A tyrosine in a loop of the target, 6-carboxy-5,6,7,8-tetrahydropterin synthase, lies at the center of the site addressed by this nanobody. Side chains from the binder's framework and its CDR loops gather around the ring, and the interface extends onto neighboring strands and a helix. All structures and outcomes described here are computed predictions, not experimental measurements.

Target sequence: MYAVEVRDHIMIAHSFKGAVFGPAQALHGATFVIDAAIMADTLDANAVVVDIGRAHEVLKGVLEPLNYKNLDTIPELAGKNTTTEFLTRHVYDRLAEAARDGKLGREGRDLKAIRVTISESHLARAWYEAPLWPGA

Starting nanobody sequence: ELQLVESGGGLVQAGGSLTVSCAASGFTLSDYNVGWSRQAPGKERELVAAISPLGYLHYADTVKGRFTISRDNAKNTLYLQMNSLKPEDTAMYYCAKIDINGGGITYYWGQGTQVTVSG

Modelled complex:
Amino acid sequence: MYAVEVRDHIMIAHSFKGAVFGPAQALHGATFVIDAAIMADTLDANAVVVDIGRAHEVLKGVLEPLNYKNLDTIPELAGKNTTTEFLTRHVYDRLAEAARDGKLGREGRDLKAIRVTISESHLARAWYEAPLWPGA
Amino acid sequence: ELQLVESGGGLVQAGGSLTVSCAASGFTLSDYNVGWSRQAPGKERELVAAISPLGYLHYADTVKGRFTISRDNAKNTLYLQMNSLKPEDTAMYYCAKIDINGGGITYYWGQGTQVTVSG
């Protein structure tokens, strides 16, 4: 299986609810590095999985609503613990929708899966990976 | 001692272009998130463009495709090229150092430079 991976990052503020989070219950800043891997069983006629420029543009569009924001104030995210794990699925869902709709510049049926990895530091990262066409 | 000194503002006709610049001292621009915010009378300050230490770019939807942020690391200077200016772009434009810290996202502002778009 082939993959091409594109990287971007966001600067955010957020807070968590729950005593388990200790100091992270207060509003704090974070820089997240996001890696999006697009996977396919085959290469296209140009010998690529998808155009890297197109993939970067789609990822940037998914991330722009979050960048330089307090996530606690975003209605879609309000009341949720926007942990690194949570955000991997949030980004995956939007990339998967774009991929299924052909916005990566290749027919969505020709793509197999997406993996989103988010690093909060060089010490730890989280990821979510799922097939674009479950049950196939 | 941190200083941000904006310049290059002025009066311009709608559809025109203008470049504003920011001389930074007391810190290295390339080590921080830096950007441009604007504030029109009676409105909240709005982040319009930013560049990260690694060179990632951010633009507000209202200026995307018309404004270009850039930096000259040798001169420690930040620029905003503004094209296709509209009357609603009229504002005080502030250079910003943007820190990510335990209190959230913190902005350090310059004094600003006025941009006025007539027509």
């Amino acid at each position: 299986m082939y993959a091409v991976e594109v990287r971007d990052h966001i600067m955010i503020a957020h807070s968590f609810k729950g005593a388990v989070f200790g100091p992270a219950q207060a509003l704090h800043g974070a820089t997240f590095v996001i890696d999006a891997a697009i996977m396919a069983d085959t290469l296209d006629a140009n010998a690529v999985v998808v155009d890297i420029g197109r993939a970067h543009e789609v990822l940037k569009g998914v991330l722009e609503p979050l960048n330089y924001k307090n996530l606690d104030t975003i209605p879609e995210l309000a009341g949720k613990n926007t942990t690194t794990e949570f955000l991997t699925r949030h980004v995956y869902d939007r990339l998967a929708e774009a991929a299924r709709d052909g916005k990566l510049g290749r027919e969505g049926r020709d793509l197999k899966a997406i993996r989103v990895t988010i690093s909060e530091s060089h010490l730890a990262r989280a990821w979510y990976e799922a097939p674009l066409w479950p049950g196939a | 001692e941190l200083q941000l000194v904006e310049s290059g503002g002025g009066l311009v006709q709608a559809g025109g272009s203008l470049t504003v610049s920011c001389a930074a001292s007391g810190f290295t621009l390339s080590d921080y998130n830096v950007g441009w915010s604007r504030q029109a009378p009676g409105k909240e300050r709005e982040l319009v463009a930013a560049i990260s230490p690694l060179g990632y770019l951010h633009y507000a939807d209202t200026v995307k495709g018309r404004f270009t942020i850039s930096r000259d690391n040798a001169k420690n200077t930040l620029y905003l090229q503004m094209n296709s200016l509209k009357p609603e772009d009229t504002a005080m434009y502030y250079c910003a150092k943007i820190d990510i810290n335990g209190g959230g996202i913190t902005y350090y502002w310059g004094q600003g430079t006025q941009v006025t778009v007539s027509g």

Residues are numbered sequentially along each chain, not by an antibody scheme, and the central tyrosine is target Tyr68. Each variant is built on and compared with the parent, the best design up to that point.

In this binder, G104E greatly reduces predicted binding. Gly104 of CDR3 lies against target Ala13, Leu27, His28 and Gly29, making only light contact, and with glutamate the complex has no reliable modelled arrangement. The glycine probably allows a close approach that leaves little room for a charged side chain.

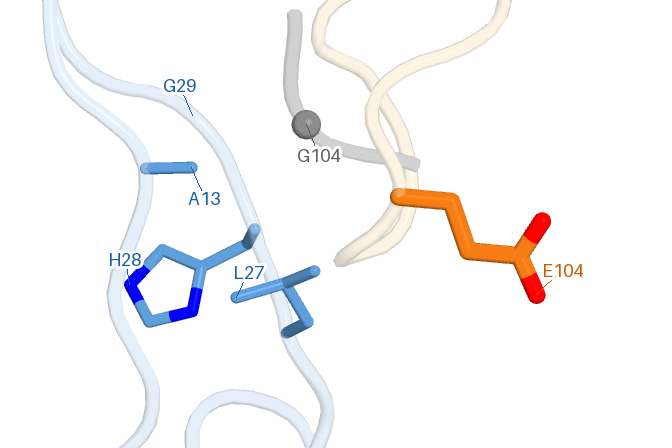
G104E beside target Ala13, Leu27, His28 and Gly29, with the old residue in gray, the new one in orange and the target's residues in blue. Throughout, dashed lines are the polar contacts of just the one model drawn; the discussion ignores those that don't recur across predictions.

With N101Q, the binder is predicted to grip the target less well. Asn101 of CDR3 forms a backbone-to-backbone hydrogen bond with target Gly29, whereas glutamine only grazes His28 and Gly29. Binder Ile98 gains contact with target Met11, which does not make up the difference. Because the lost bond belongs to the main chain, the swap may act by shifting the loop.

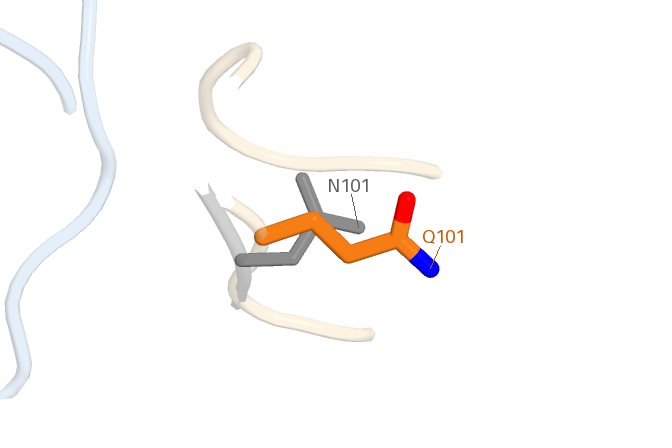
N101Q, with no target residue near enough to be drawn.

H58Y is flagged for a large predicted loss of affinity. His58 of CDR2 rests against target Tyr68, and the variant cannot be placed on the target with confidence. Tyrosine is also aromatic, but its greater length may crowd a ring that is already closely surrounded.

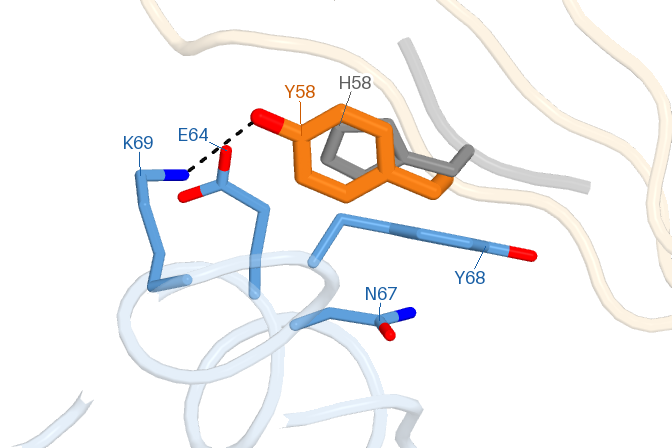
H58Y with target Glu64, Asn67, Tyr68 and Lys69.

Under I105F, computed affinity goes down sharply. Ile105 of CDR3 fits against target Ile12, Ala13 and Tyr68, while phenylalanine yields no dependable binding mode. Both side chains are hydrophobic, so this patch appears to select for shape and size as well.

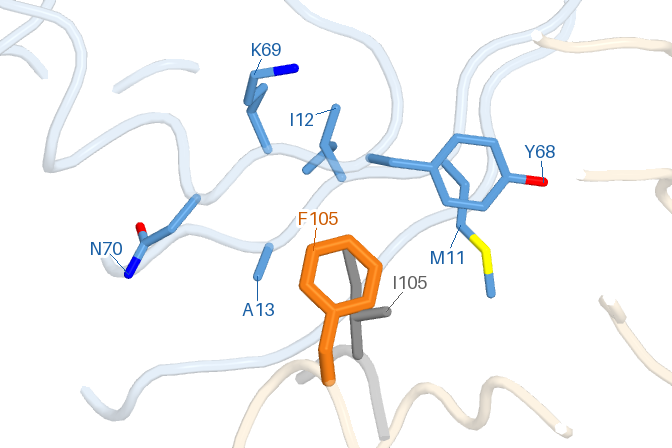
I105F with target Met11, Ile12, Ala13, Tyr68, Lys69 and Asn70.

In this binder, G104Y is expected to weaken binding severely. The glycine's light contact with target Ala13 and Leu27 through Gly29 gives way to an uncertain placement. A neutral ring fares much as glutamate does, suggesting that charge alone is not the obstacle.

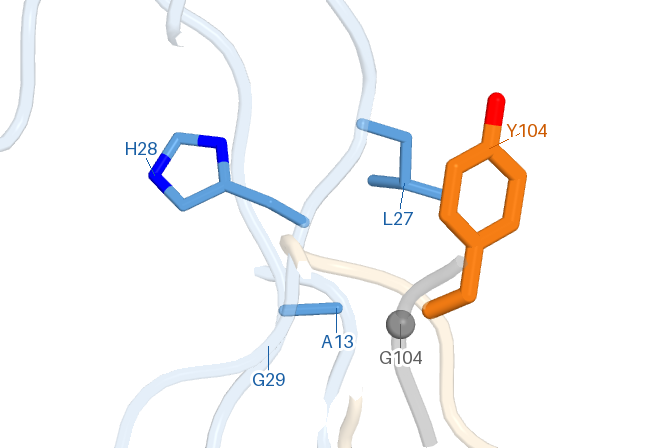
G104Y overlaid on the parent's pose, with target Ala13, Leu27, His28 and Gly29.

With I100W, the modelled grip on the target is far worse. Ile100 of CDR3 sits on target Met11, Gly29 and Ala30, and the tryptophan variant finds no convincing fit. Glycine and alanine let a partner come close to the strand backbone, which probably cannot yield to a bulky indole.

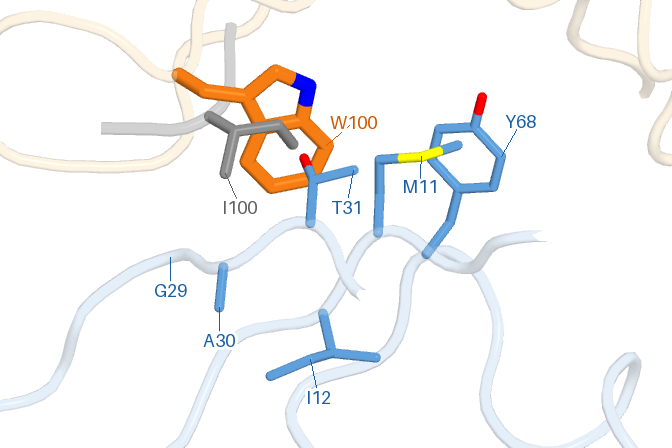
I100W overlaid on the parent's pose, with target residues including Met11, Gly29 and Ala30.

Y56L registers as a major loss in predicted affinity. Tyr56 of CDR2 lies along target Arg7, Asp8 and His9, and with leucine the complex is poorly defined. This polar stretch plausibly suits a flat ring with a hydroxyl better than a shorter, purely nonpolar group.

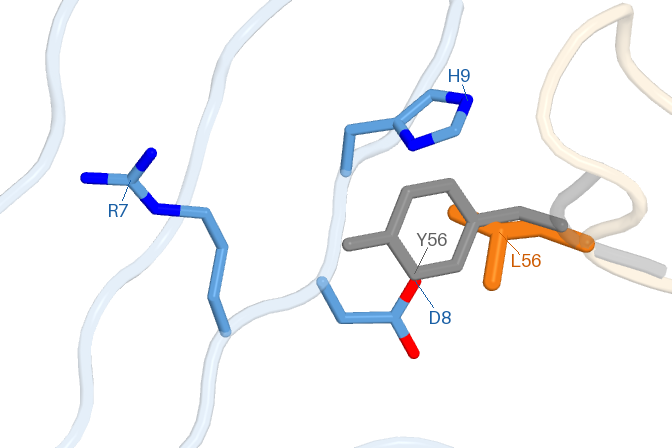
Y56L with target Arg7, Asp8 and His9.

Under G104L, expected affinity falls steeply. Where glycine skims target Ala13 and Leu27 through Gly29, leucine leaves no trustworthy pose. The nearby alanine and leucine might seem to invite a hydrophobic partner, but space is apparently the stronger constraint.

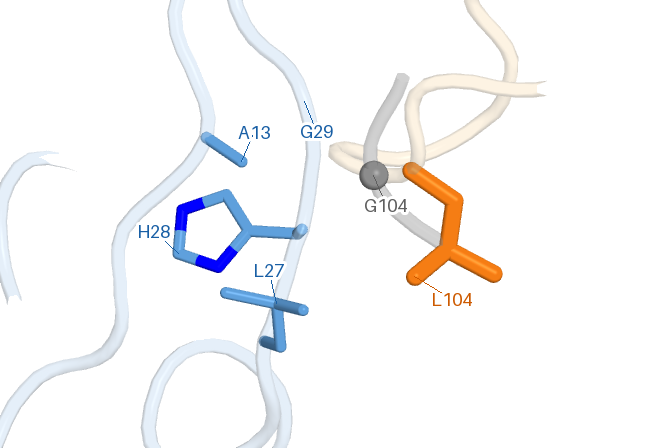
G104L overlaid on the parent's pose, with target Ala13, Leu27, His28 and Gly29.

In this binder, Y56E greatly reduces computed binding. The swap removes the ring that covers target Arg7, Asp8 and His9, and no reliable arrangement emerges. Glutamate could in principle pair with Arg7, but it would also lie near Asp8. Taken with the leucine variant, the result suggests that neither polarity nor hydrophobicity alone replaces tyrosine.

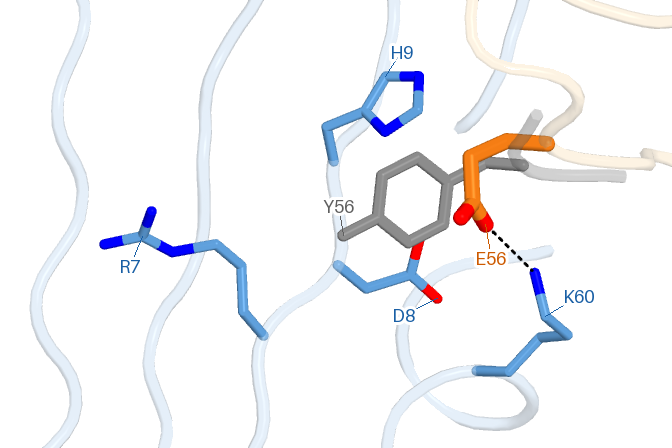
Y56E with target Arg7, Asp8, His9 and Lys60.

With L54D, the binder is predicted to grip the target better. Leu54 of CDR2 has no consistent target contact, while aspartate just reaches His9. Trading a probably exposed hydrophobic group for a carboxylate near a histidine may help, though so slight a contact does not establish the cause. The swap is carried forward.

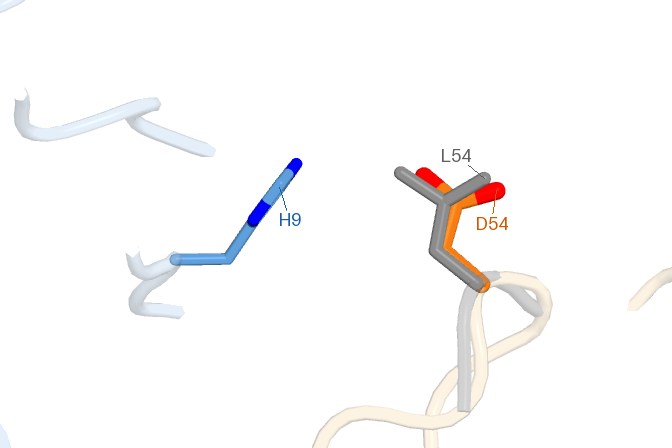
L54D with target His9.

N33Y is flagged for a steep drop in modelled affinity. Asn33 of CDR1 touches target Met11 and Tyr68 and hydrogen-bonds to the latter. The tyrosine variant has no well-defined docking, probably because its ring is too large for that space.

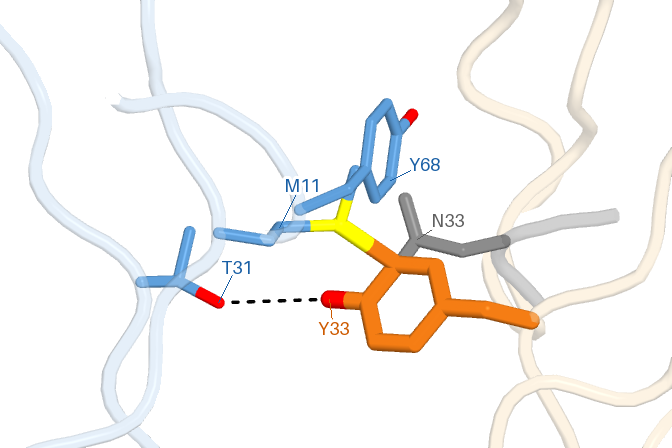
N33Y with target Met11, Thr31 and Tyr68.

Under G103K, predicted affinity goes up. Glycine and lysine at this CDR3 position both merely brush target Leu27 and His28, so the contacts do not explain the gain. Unlike its neighbor at 104, this position evidently has room for a long side chain. The parent becomes L54D+G103K.

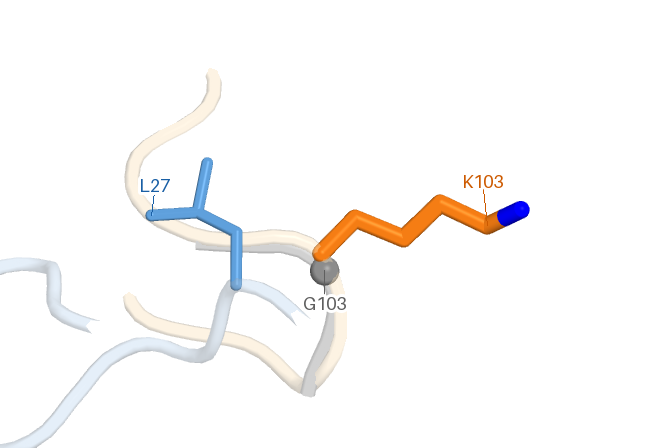
G103K with target Leu27.

In this binder, N33I is predicted to cut binding sharply. Isoleucine cannot reproduce the asparagine's hydrogen bond to target Tyr68, and the variant cannot be positioned reliably, even with Met11 available as a nonpolar partner. Together with N33Y, this points to a preference for a small polar residue.

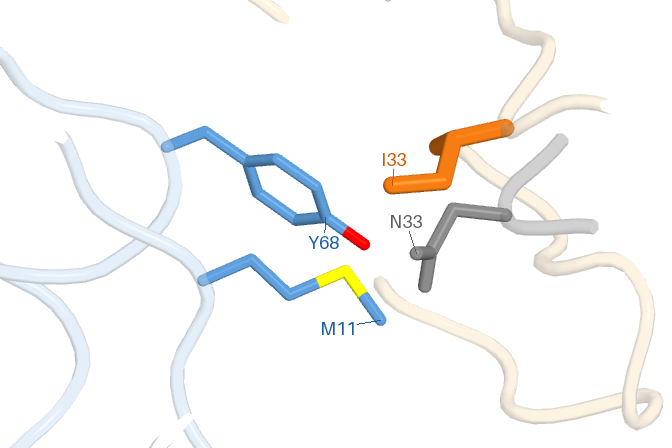
N33I with target Met11 and Tyr68.

With Y107F, the computed grip on the target is worse. Tyr107 of CDR3 lightly touches target Tyr68, whereas phenylalanine keeps no lasting contact. The salt bridge from binder Lys64 to target Glu64 also disappears, so the hydroxyl may help set the binder's overall orientation.

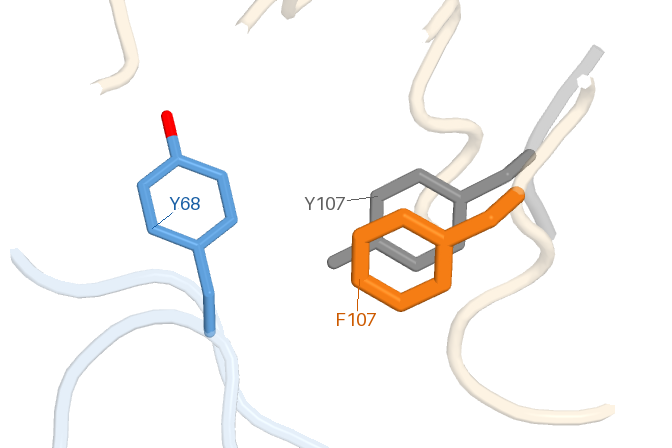
Y107F with target Tyr68.

G104S registers as a large loss in expected affinity. Even serine, in place of the glycine beside target Ala13 and Leu27 through Gly29, leaves the binding mode unresolved. Either there is no space for a side chain, or the loop needs a backbone conformation that only glycine readily adopts.

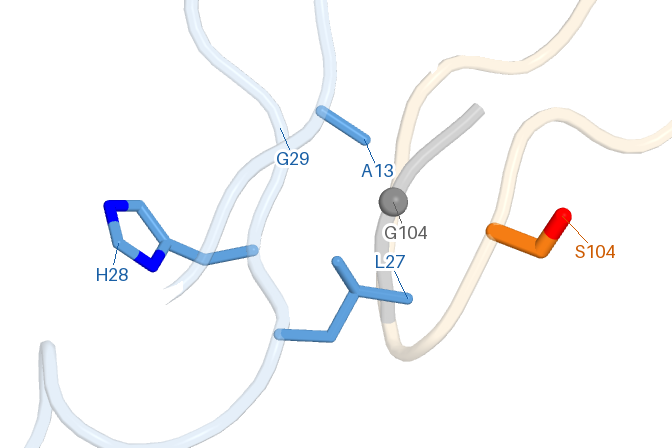
G104S with target Ala13, Leu27, His28 and Gly29.

Under S52E, modelled affinity rises. Ser52 of CDR2 hydrogen-bonds to target His9 in the starting design, but in the parent it only grazes Met11. Glutamate lies against His9 and hydrogen-bonds to both His9 and Tyr68, presumably because its longer chain brings an acceptor within reach of each. Binder Tyr56 also gains hydrogen bonds to target Asp8 and Lys60, while binder Asn33 loses its packing against Met11 and its bond to Tyr68. The swap joins the parent.

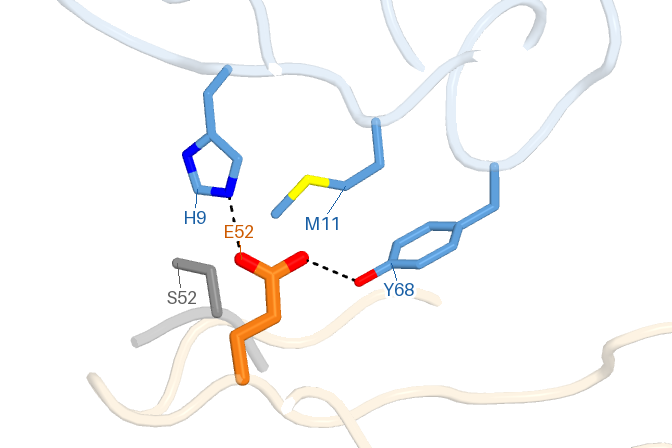
S52E with target His9, Met11 and Tyr68.

In this binder, I98Y greatly reduces predicted binding. Isoleucine and tyrosine at this CDR3 position both press against target Tyr68, and binder Asn33 even regains contact with target Met11. These contacts do not account for the loss, although strain from fitting the larger ring is one possibility.

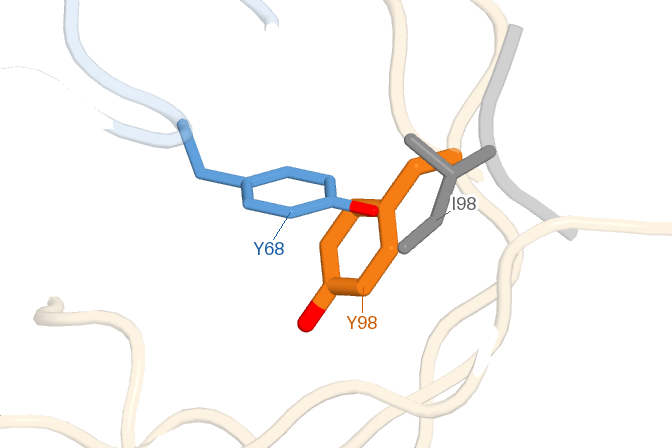
I98Y with target Tyr68.

The best design overall is L54D+G103K+S52E. It is predicted to bind far better than the starting nanobody, and its interface is modelled with confidence.

Final sequence: ELQLVESGGGLVQAGGSLTVSCAASGFTLSDYNVGWSRQAPGKERELVAAIEPDGYLHYADTVKGRFTISRDNAKNTLYLQMNSLKPEDTAMYYCAKIDINGKGITYYWGQGTQVTVSG

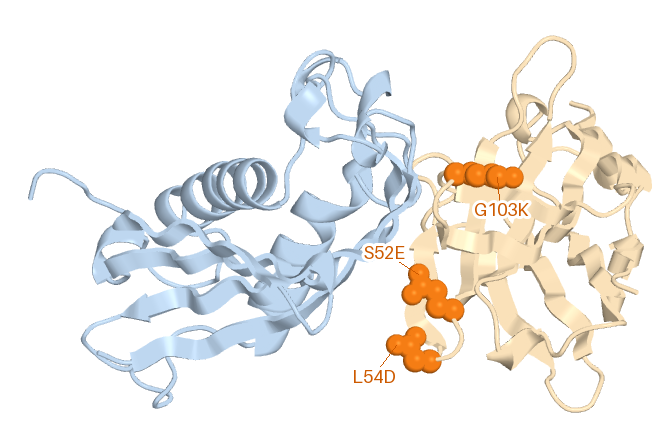
The whole final complex, with the target in pale blue, the binder in pale orange and the side chains from L54D+G103K+S52E as orange spheres.

The predictions favor a binder that encloses target Tyr68 with moderately sized side chains: Leu47, Ala50, His58, Ile98 and Ile105. Along the target's strands, they favor isoleucine at binder position 100 against Met11, Gly29 and Ala30, and at 105 against Ile12 and Ala13, with binder Asn101 keeping its backbone bond to Gly29. The polar part of the site suits a long acceptor such as binder Glu52, which bridges target His9 and Tyr68, and a tyrosine at binder position 56, which covers Asp8 and His9 and bonds to Asp8 and Lys60. On the helix, the backbone of binder Leu57 bonds to target Lys60, and binder Lys64 pairs with target Glu64.

The predictions disfavor larger aromatic rings at binder positions 33, 58, 98, 100 and 105, isoleucine at 33, glutamine at 101, leucine or glutamate at 56, and removal of the Tyr107 hydroxyl. The favored swaps all put charged residues where the parent makes little or no contact, as with Glu52, Asp54 and Lys103. Sparse contact does not by itself mark a position as free, however: binder Gly104 touches the target only lightly, yet every replacement tried there is predicted to bind far worse.